Side-chain choices in a nanobody designed against a UbiC transcription regulator-associated protein

The target is a UbiC transcription regulator-associated domain-containing protein from Dorea.

Target sequence: MTHPVYDSCQEELDSVELDFRIEPPSKSILDNFDHYTAAVVIVDRWYKHEGHTIAYSLSFIPIELVGRLQIDLNSTDALLNFLEHTCYEQDPHCSRCVTYSTTGNFSAKNYKLSSHDSFLMTHENVYDENEEILVVSKHYIPAEMFELKYSI

Starting nanobody, numbered sequentially along the chain: EVQLVESGGGVVQPGGSLRLSCAASGFTLSDYIMYWYRQAAGIERELIASIIFEDSTHYVDSVKGRFTISRDNSENTMYLQMNSLRAEDTGLYYCARLDVLLVDGWLFLLGGDLYWGQGTLVTVSS

Modelled complex:
């Protein structure tokens, strides 16, 4: 199981910028989890091609998981590795819902992803072996760069 | 024992300023994630500002640019500087500590609960 942005973005992605904050969950954040969490680590990821930001992910990680897995918050690489690789290796169970969005540029805050305000947004839940949510994410890709491939 | 005591609330006219203090005892404030909340009459408490290690600060949009969270580790005290106050800022202001120890970027989950102060009242009226 692989990361939705790498799977569905037609443009080559050669770097990512990451920033995070920690907040107690709002009601809307709690509605996305199956269980209570005392706080969430909220992570922005800006995916780039040759210095231009072309895709964006917003991710929510229960703080209890960060503590349990001993993810070093002083290391950008540690948090990035968990979000891009490790969380997909432990449990192949993901749910992904792709919808049209006009809010990708607003959601990406510091960057304009597309001049057309047209995006495919993937809402993703990643589950562990116990059906507990590891990560909830929203991934935004400009519609002109989005592709979905699968075999039946 | 863990205590948080807010002070500095009062009555101020629109456009005025106040500085709130949150004095912490029983723990080292800089080892924890700290928050300011406010509660207007008839409304649930809302998060307005947060500070974590290394002076990483975050704000809700309604106060961004007007409010500044800070701390003085030598006094074990957190502050909220509130400028350009509006009638909508009226309410009880609480400081809170997340019961999660943060040492050099490592999280140690203690209980995961929020510890609250008693609150300090801010009234913005003409």
């Amino acid at each position: 199981m692989t990361h939705p942005v790498y799977d569905s973005c037609q443009e080559e992605l050669d770097s990512v910028e990451l920033d995070f904050r920690i907040e107690p969950p709002s009601k809307s954040i709690l509605d996305n989890f199956d269980h209570y969490t005392a706080a969430v680590v909220i992570v922005d990821r800006w995916y780039k091609h040759e210095g231009h930001t072309i895709a964006y992910s917003l991710s929510f990680i229960p703080i209890e998981l960060v503590g349990r897995l001993q993810i070093d918050l002083n290391s950008t690489d540690a948090l990035l590795n968990f979000l891009e690789h490790t969380c997909y290796e432990q449990d192949p169970h993901c749910s992904r819902c792709v919808t049209y969005s006009t809010t990708g540029n607003f959601s990406a805050k510091n960057y304009k992803l597309s001049s057309h305000d047209s995006f495919l947004m993937t809402h993703e839940n990643v589950y562990d072996e116990n059906e507990e949510i590891l990560v909830v994410s929203k991934h935004y890709i400009p519609a002109e760069m989005f592709e979905l491939k699968y075999s039946i | 024992e863990v205590q948080l005591v807010e002070s500095g609330g009062g009555v101020v006219q629109p456009g005025g300023s106040l500085r709130l203090s949150c004095a912490a005892s029983g723990f080292t404030l800089s080892d924890y994630i700290m928050y300011w909340y406010r509660q207007a009459a008839g409304i649930e408490r809302e998060l307005i500002a947060s500070i974590i290690f290394e002076d990483s600060t975050h704000y809700v949009d309604s106060v961004k640019g007007r409010f500044t969270i800070s701390r003085d580790n030598s006094e074990n005290t957190m502050y909220l500087q509130m400028n350009s106050l509006r009638a909508e800022d009226t309410g009880l202001y609480y400081c809170a500590r997340l019961d999660v120890l943060l040492v050099d970027g490592w999280l140690f989950l203690l209980g995961g609960d929020l510890y609250w102060g008693q609150g300090t009242l801010v009234t913005v009226s003409s």

All structures and binding outcomes described here are computed predictions, and none has been measured.

The first trial changes isoleucine 52, in the binder's CDR2 loop, to tryptophan. Ile52 only grazes the target's Phe20. The variant is a poorer predicted binder, so the starting design remains the current lead. The model cannot place the variant reliably, which suggests that a lightly engaged position need not have room for a large aromatic ring.

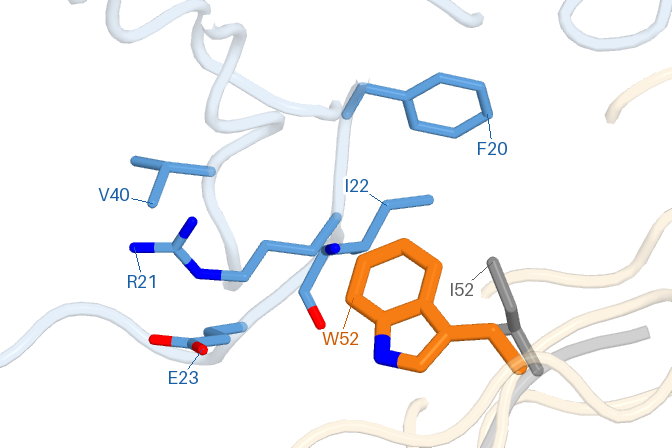
Isoleucine 52 to tryptophan is overlaid on the earlier design's pose, with the old side chain gray, the new one orange and target residues, including Phe20 and Ile22, blue. In every panel, a dashed line is a polar contact in that particular model; some don't hold up in repeat predictions, and the text doesn't count them.

Trial 2 mutates histidine 58, also in CDR2, to tyrosine. His58 rests against Arg21 on a target strand. Predicted binding is reduced, and histidine stays. There is no dependable complex to inspect, but tyrosine's longer reach may fit poorly against the strand.

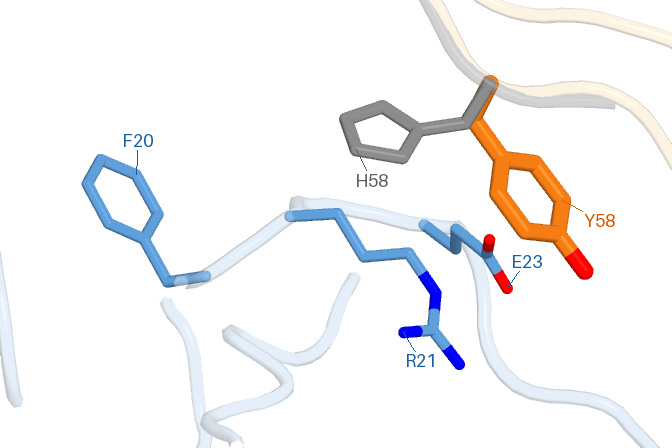
Histidine 58 to tyrosine is laid onto the earlier pose beside target Phe20, Arg21 and Glu23.

Trial 3 turns to CDR1 and changes tyrosine 35 to aspartate. Tyr35 lies against Pro24 in a target loop. The variant comes out behind in the prediction and is set aside. Its placement is uncertain, but aromatic rings pair well with proline, and a short, charged aspartate probably cannot supply that surface.

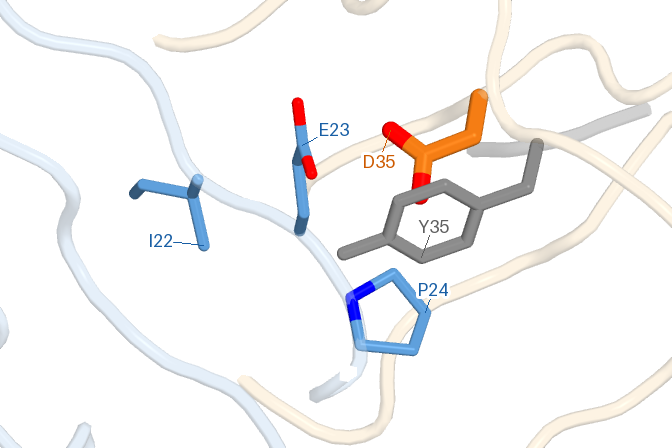
Tyrosine 35 to aspartate is shown with target Ile22, Glu23 and Pro24.

Trial 4 changes the same neighbor of target Pro24, tyrosine 35, to arginine. By the model, this design is less likely to bind than the current lead, and Tyr35 is retained. Again no convincing complex forms. Since a short acid and a long base both lose, the site seems to prefer an uncharged ring.

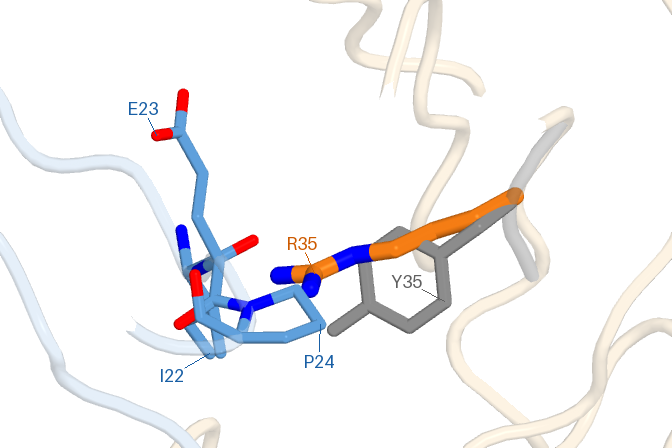
Tyrosine 35 to arginine is superimposed on the earlier pose near target Ile22, Glu23 and Pro24.

Trial 5 mutates leucine 107, in CDR3, to alanine. Leu107 meets a hydrophobic patch formed by the target's helical Ile63 and Val66 and its loop residue Leu73. Predicted binding is improved, and the Ala107 variant becomes the current lead. Alanine touches only Ile63, and the binder's Val100 loses its own contact with that residue. Lost contacts do not explain a gain, though a smaller side chain may let the loop settle more comfortably.

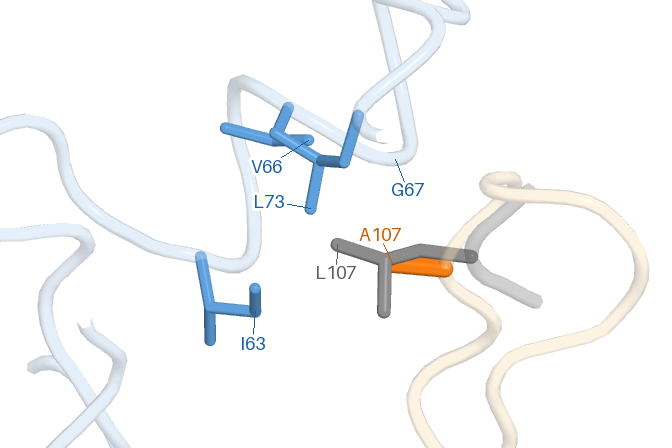
Leucine 107 to alanine appears with target Ile63, Val66, Gly67 and Leu73.

Trial 6 changes glycine 105, in the same loop, to threonine. The backbone of Gly105 hydrogen bonds to the backbone of target Leu73. The result is a far poorer predicted binder, so glycine stays. The model finds no trustworthy arrangement. Glycine permits close approach and unusual backbone angles, and a branched threonine plausibly obstructs the pairing of the chains.

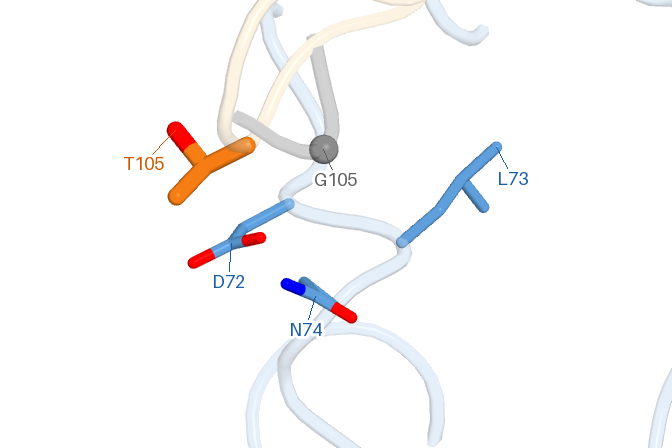
Glycine 105 to threonine is shown beside target Asp72, Leu73 and Asn74.

Trial 7 mutates leucine 98 of CDR3 to aspartate. Leu98 lightly brushes the target's Ile22, Ala38 and Ala39. This variant comes out far behind in the prediction and is dropped. Its binding geometry is unresolved, but a likely cost is placing a charge among nonpolar neighbors. Leucine may also support the shape of its own loop.

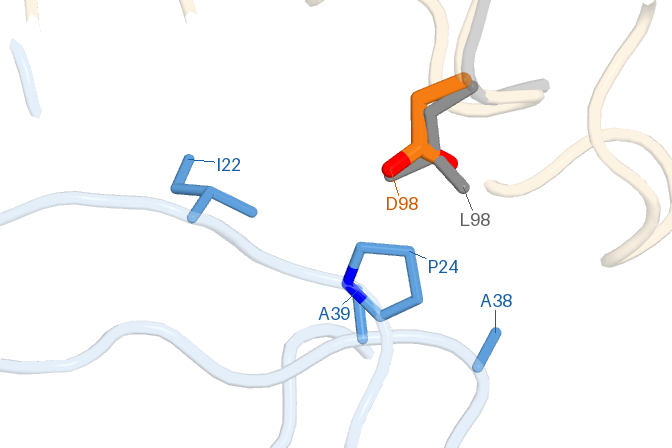
Leucine 98 to aspartate is overlaid on the earlier pose with target Ile22, Pro24, Ala38 and Ala39.

Trial 8 changes histidine 58 to arginine. In the current lead, His58 lies against target Arg21 and also hydrogen bonds to target Asp19 and the backbone of Phe20. Predicted binding is sharply reduced, and the mutation is discarded. No reliable complex emerges. Repulsion from Arg21 could contribute, but neutral tyrosine also loses here, so a need for histidine's compact shape fits both results better.

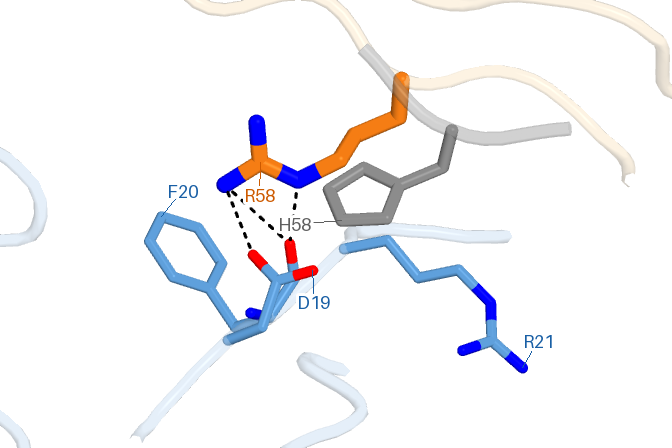
Histidine 58 to arginine is drawn with target Asp19, Phe20 and Arg21.

Trial 9 mutates isoleucine 33, in CDR1, to phenylalanine. Ile33 makes a hydrophobic contact with target Ile22. The model rates the variant much less likely to bind, and Ile33 stays. The nanobody no longer has a well-defined position on the target. Because phenylalanine is also hydrophobic, its broad, rigid ring is the likely difficulty.

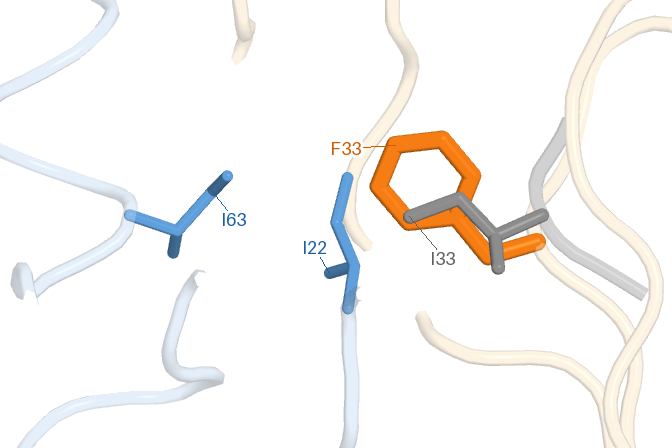
Isoleucine 33 to phenylalanine is shown near target Ile22 and Ile63.

Trial 10 changes leucine 109 of CDR3 to lysine. Leu109 leans on Glu64 in a target helix. Predicted binding is greatly reduced, leaving the current lead in place. Although lysine could in principle pair with glutamate, the model gives no credible complex. Leucine may be covering the nonpolar stem of Glu64, a role that a flexible, charged residue would fill poorly.

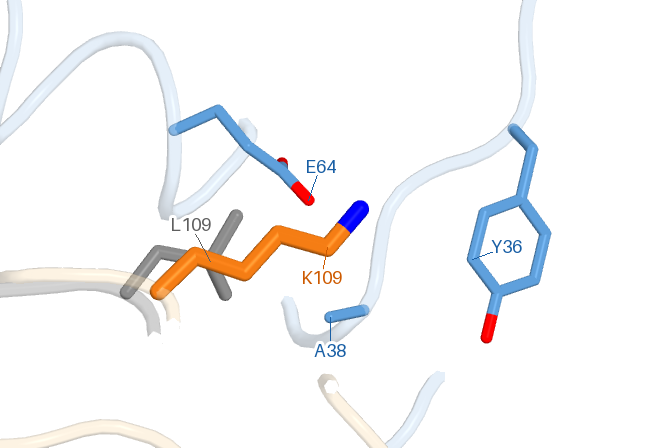
Leucine 109 to lysine appears with target Tyr36, Ala38 and Glu64.

Trial 11 mutates isoleucine 52 to tyrosine. In the current lead, Ile52 nestles against target Phe20 and Ile22. The variant comes out behind in the prediction and is not kept. Tyr52 touches Ile22 and hydrogen bonds to its backbone, but gives up Phe20. The binder's Phe53 also loses contact with target Asn74, and its His58 loses the hydrogen bond to target Asp19. Together with the tryptophan result, this suggests that a bulky ring here displaces the rest of CDR2.

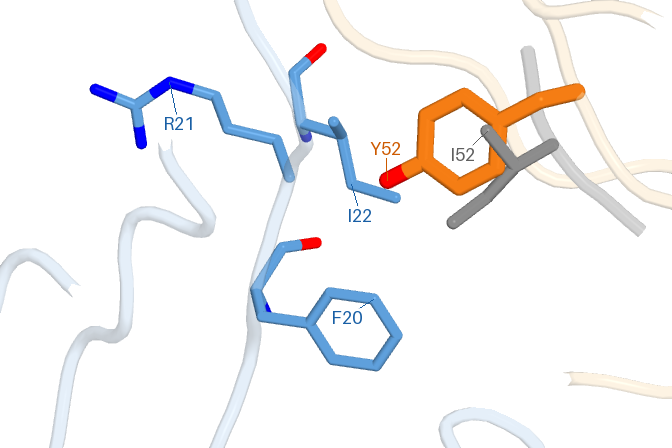
Isoleucine 52 to tyrosine is drawn beside target Phe20, Arg21 and Ile22.

Trial 12 changes serine 56, in CDR2, to lysine. Ser56 has no consistent contact with the target. This design is a far better predicted binder and becomes the current lead, carrying Lys56 along with Ala107. Lysine forms a salt bridge with target Asp19, lies against Phe20 and hydrogen bonds to the Phe20 backbone. Its length and positive charge apparently let it engage a stretch of strand beyond serine's reach.

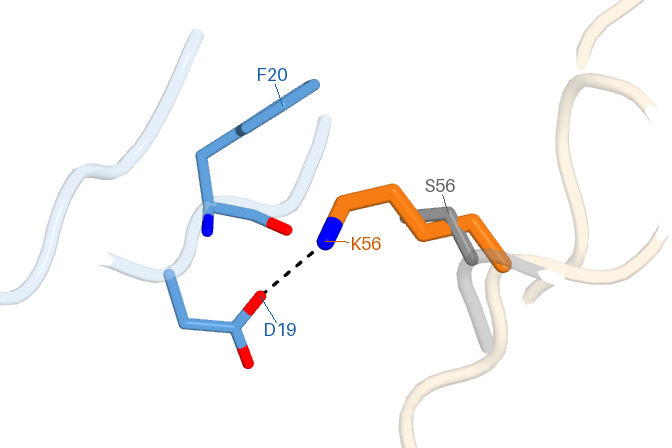
Serine 56 to lysine is shown with target Asp19 and Phe20.

Trial 13 mutates isoleucine 33, which still contacts target Ile22, to leucine. Predicted binding is essentially unchanged, so the current lead keeps isoleucine. Leu33 makes the same contact. Set beside the phenylalanine result, this implies that the position tolerates different branching provided the side chain remains aliphatic and similar in size.

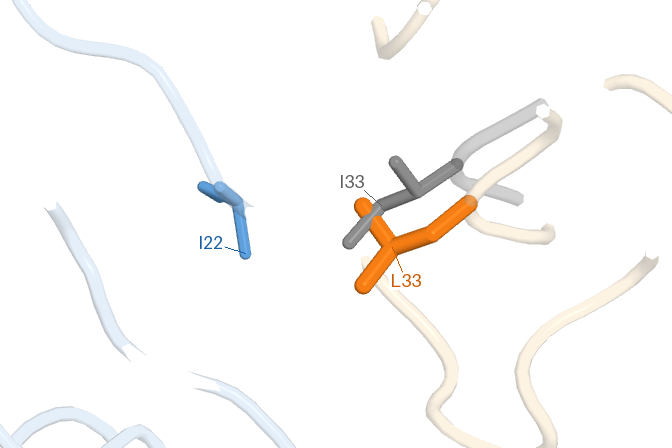
Isoleucine 33 to leucine appears next to target Ile22.

Trial 14 changes lysine 56 to isoleucine. Lys56 pairs with target Asp19, and both touches Phe20 and hydrogen bonds to its backbone. The variant falls far behind in the prediction, and lysine stays. Ile56 still touches Phe20, but the salt bridge and hydrogen bond are gone. Elsewhere, binder Ile52 gains contact with target Ile22, and binder Asp61 forms a salt bridge with target Lys109, without making up the difference. Nonpolar contact alone therefore seems insufficient at position 56.

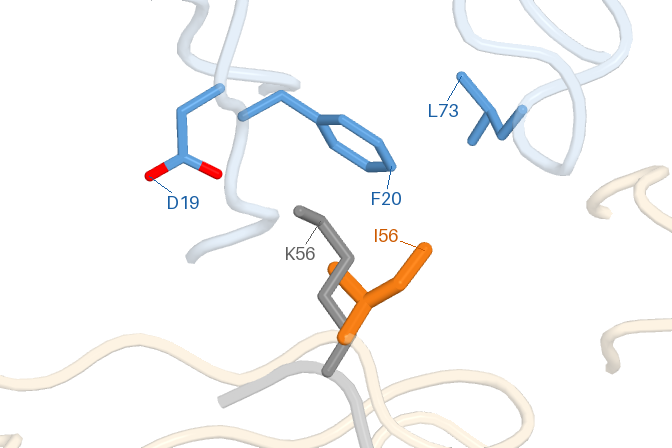
Lysine 56 to isoleucine is drawn with target Asp19, Phe20 and Leu73.

Trial 15 mutates lysine 56, the partner of target Asp19 and Phe20, to arginine. By the model, the variant is more likely to bind, and it becomes the current lead. Arg56 preserves the salt bridge and the packing against Phe20, though not the backbone hydrogen bond, and the binder's Phe53 now reaches Phe20 too. The series points to a long, positively charged side chain as the important feature, with arginine perhaps allowing closer packing around Phe20.

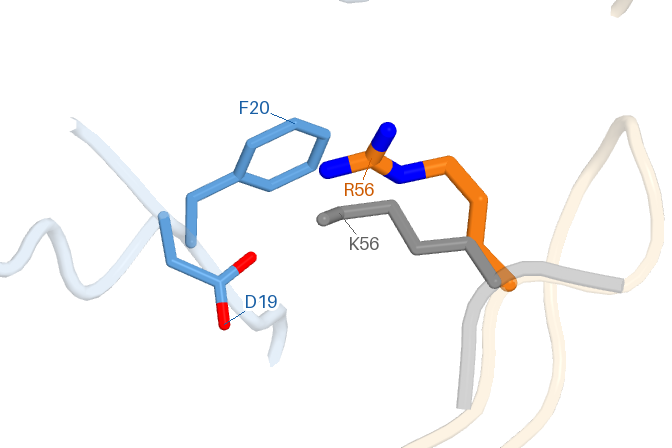
Lysine 56 to arginine is shown beside target Asp19 and Phe20.

Trial 16 changes tryptophan 106, in CDR3, to leucine. Trp106 lies across the target's loop residues Gln70 and Asp72. The two designs come out about level in the prediction, and tryptophan is retained. Leu106 touches the same residues, while binder Phe53 loses its contact with target Phe20. The large indole ring appears dispensable when a smaller hydrophobic group covers this surface.

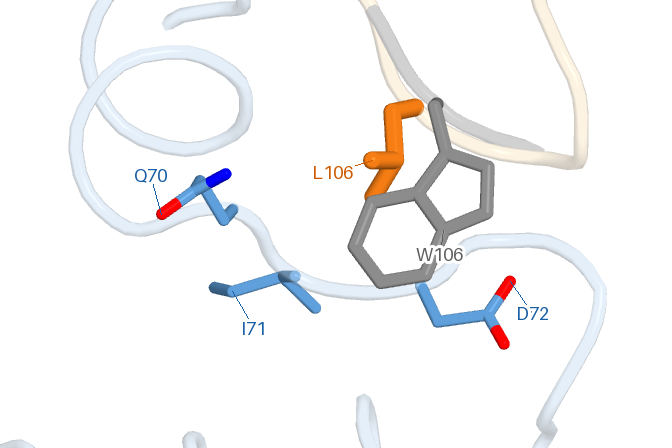
Tryptophan 106 to leucine appears with target Gln70, Ile71 and Asp72.

The best design overall is that of trial 15, which differs from the start by serine 56 to arginine and leucine 107 to alanine. It is a far better predicted binder than the starting nanobody, and its interface is modelled with confidence.

Final sequence: EVQLVESGGGVVQPGGSLRLSCAASGFTLSDYIMYWYRQAAGIERELIASIIFEDRTHYVDSVKGRFTISRDNSENTMYLQMNSLRAEDTGLYYCARLDVLLVDGWAFLLGGDLYWGQGTLVTVSS

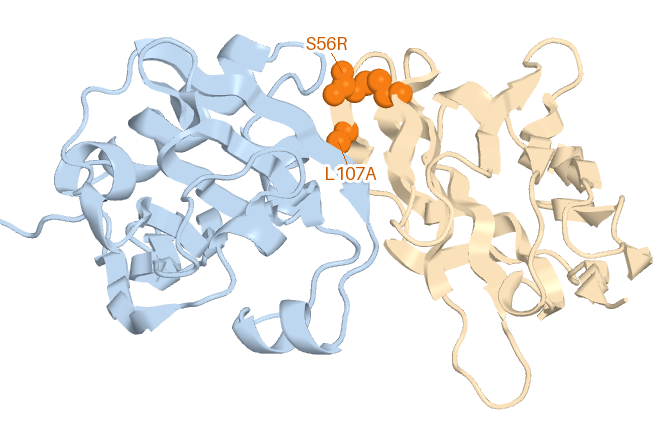
The whole final complex is shown with the target pale blue, the binder pale orange and the changed side chains, Arg56 and Ala107, as orange spheres.

Along the target segment from Asp19 to Pro24, the predictions favor a long, positive side chain at binder position 56, preferably arginine, to pair with Asp19 and lie against Phe20. Around it they favor compact histidine at 58 against target Arg21, isoleucine at 52 against Phe20, isoleucine or leucine at 33 against Ile22, and tyrosine at 35 against Pro24. The binder's Leu47, Phe53, Glu54 and Leu114 also make modelled contacts, but no trial tests them.

Facing the target's helix and adjoining loop, the predictions favor glycine at binder position 105 for backbone pairing with Leu73, tryptophan or leucine at 106, small alanine at 107 beside Ile63, and leucine at 109 against Glu64. They disfavor aromatic rings at 33 and 52, longer side chains at 58, threonine at 105, loss of the positive charge at 56, and the charged replacements tried at 35, 98 and 109.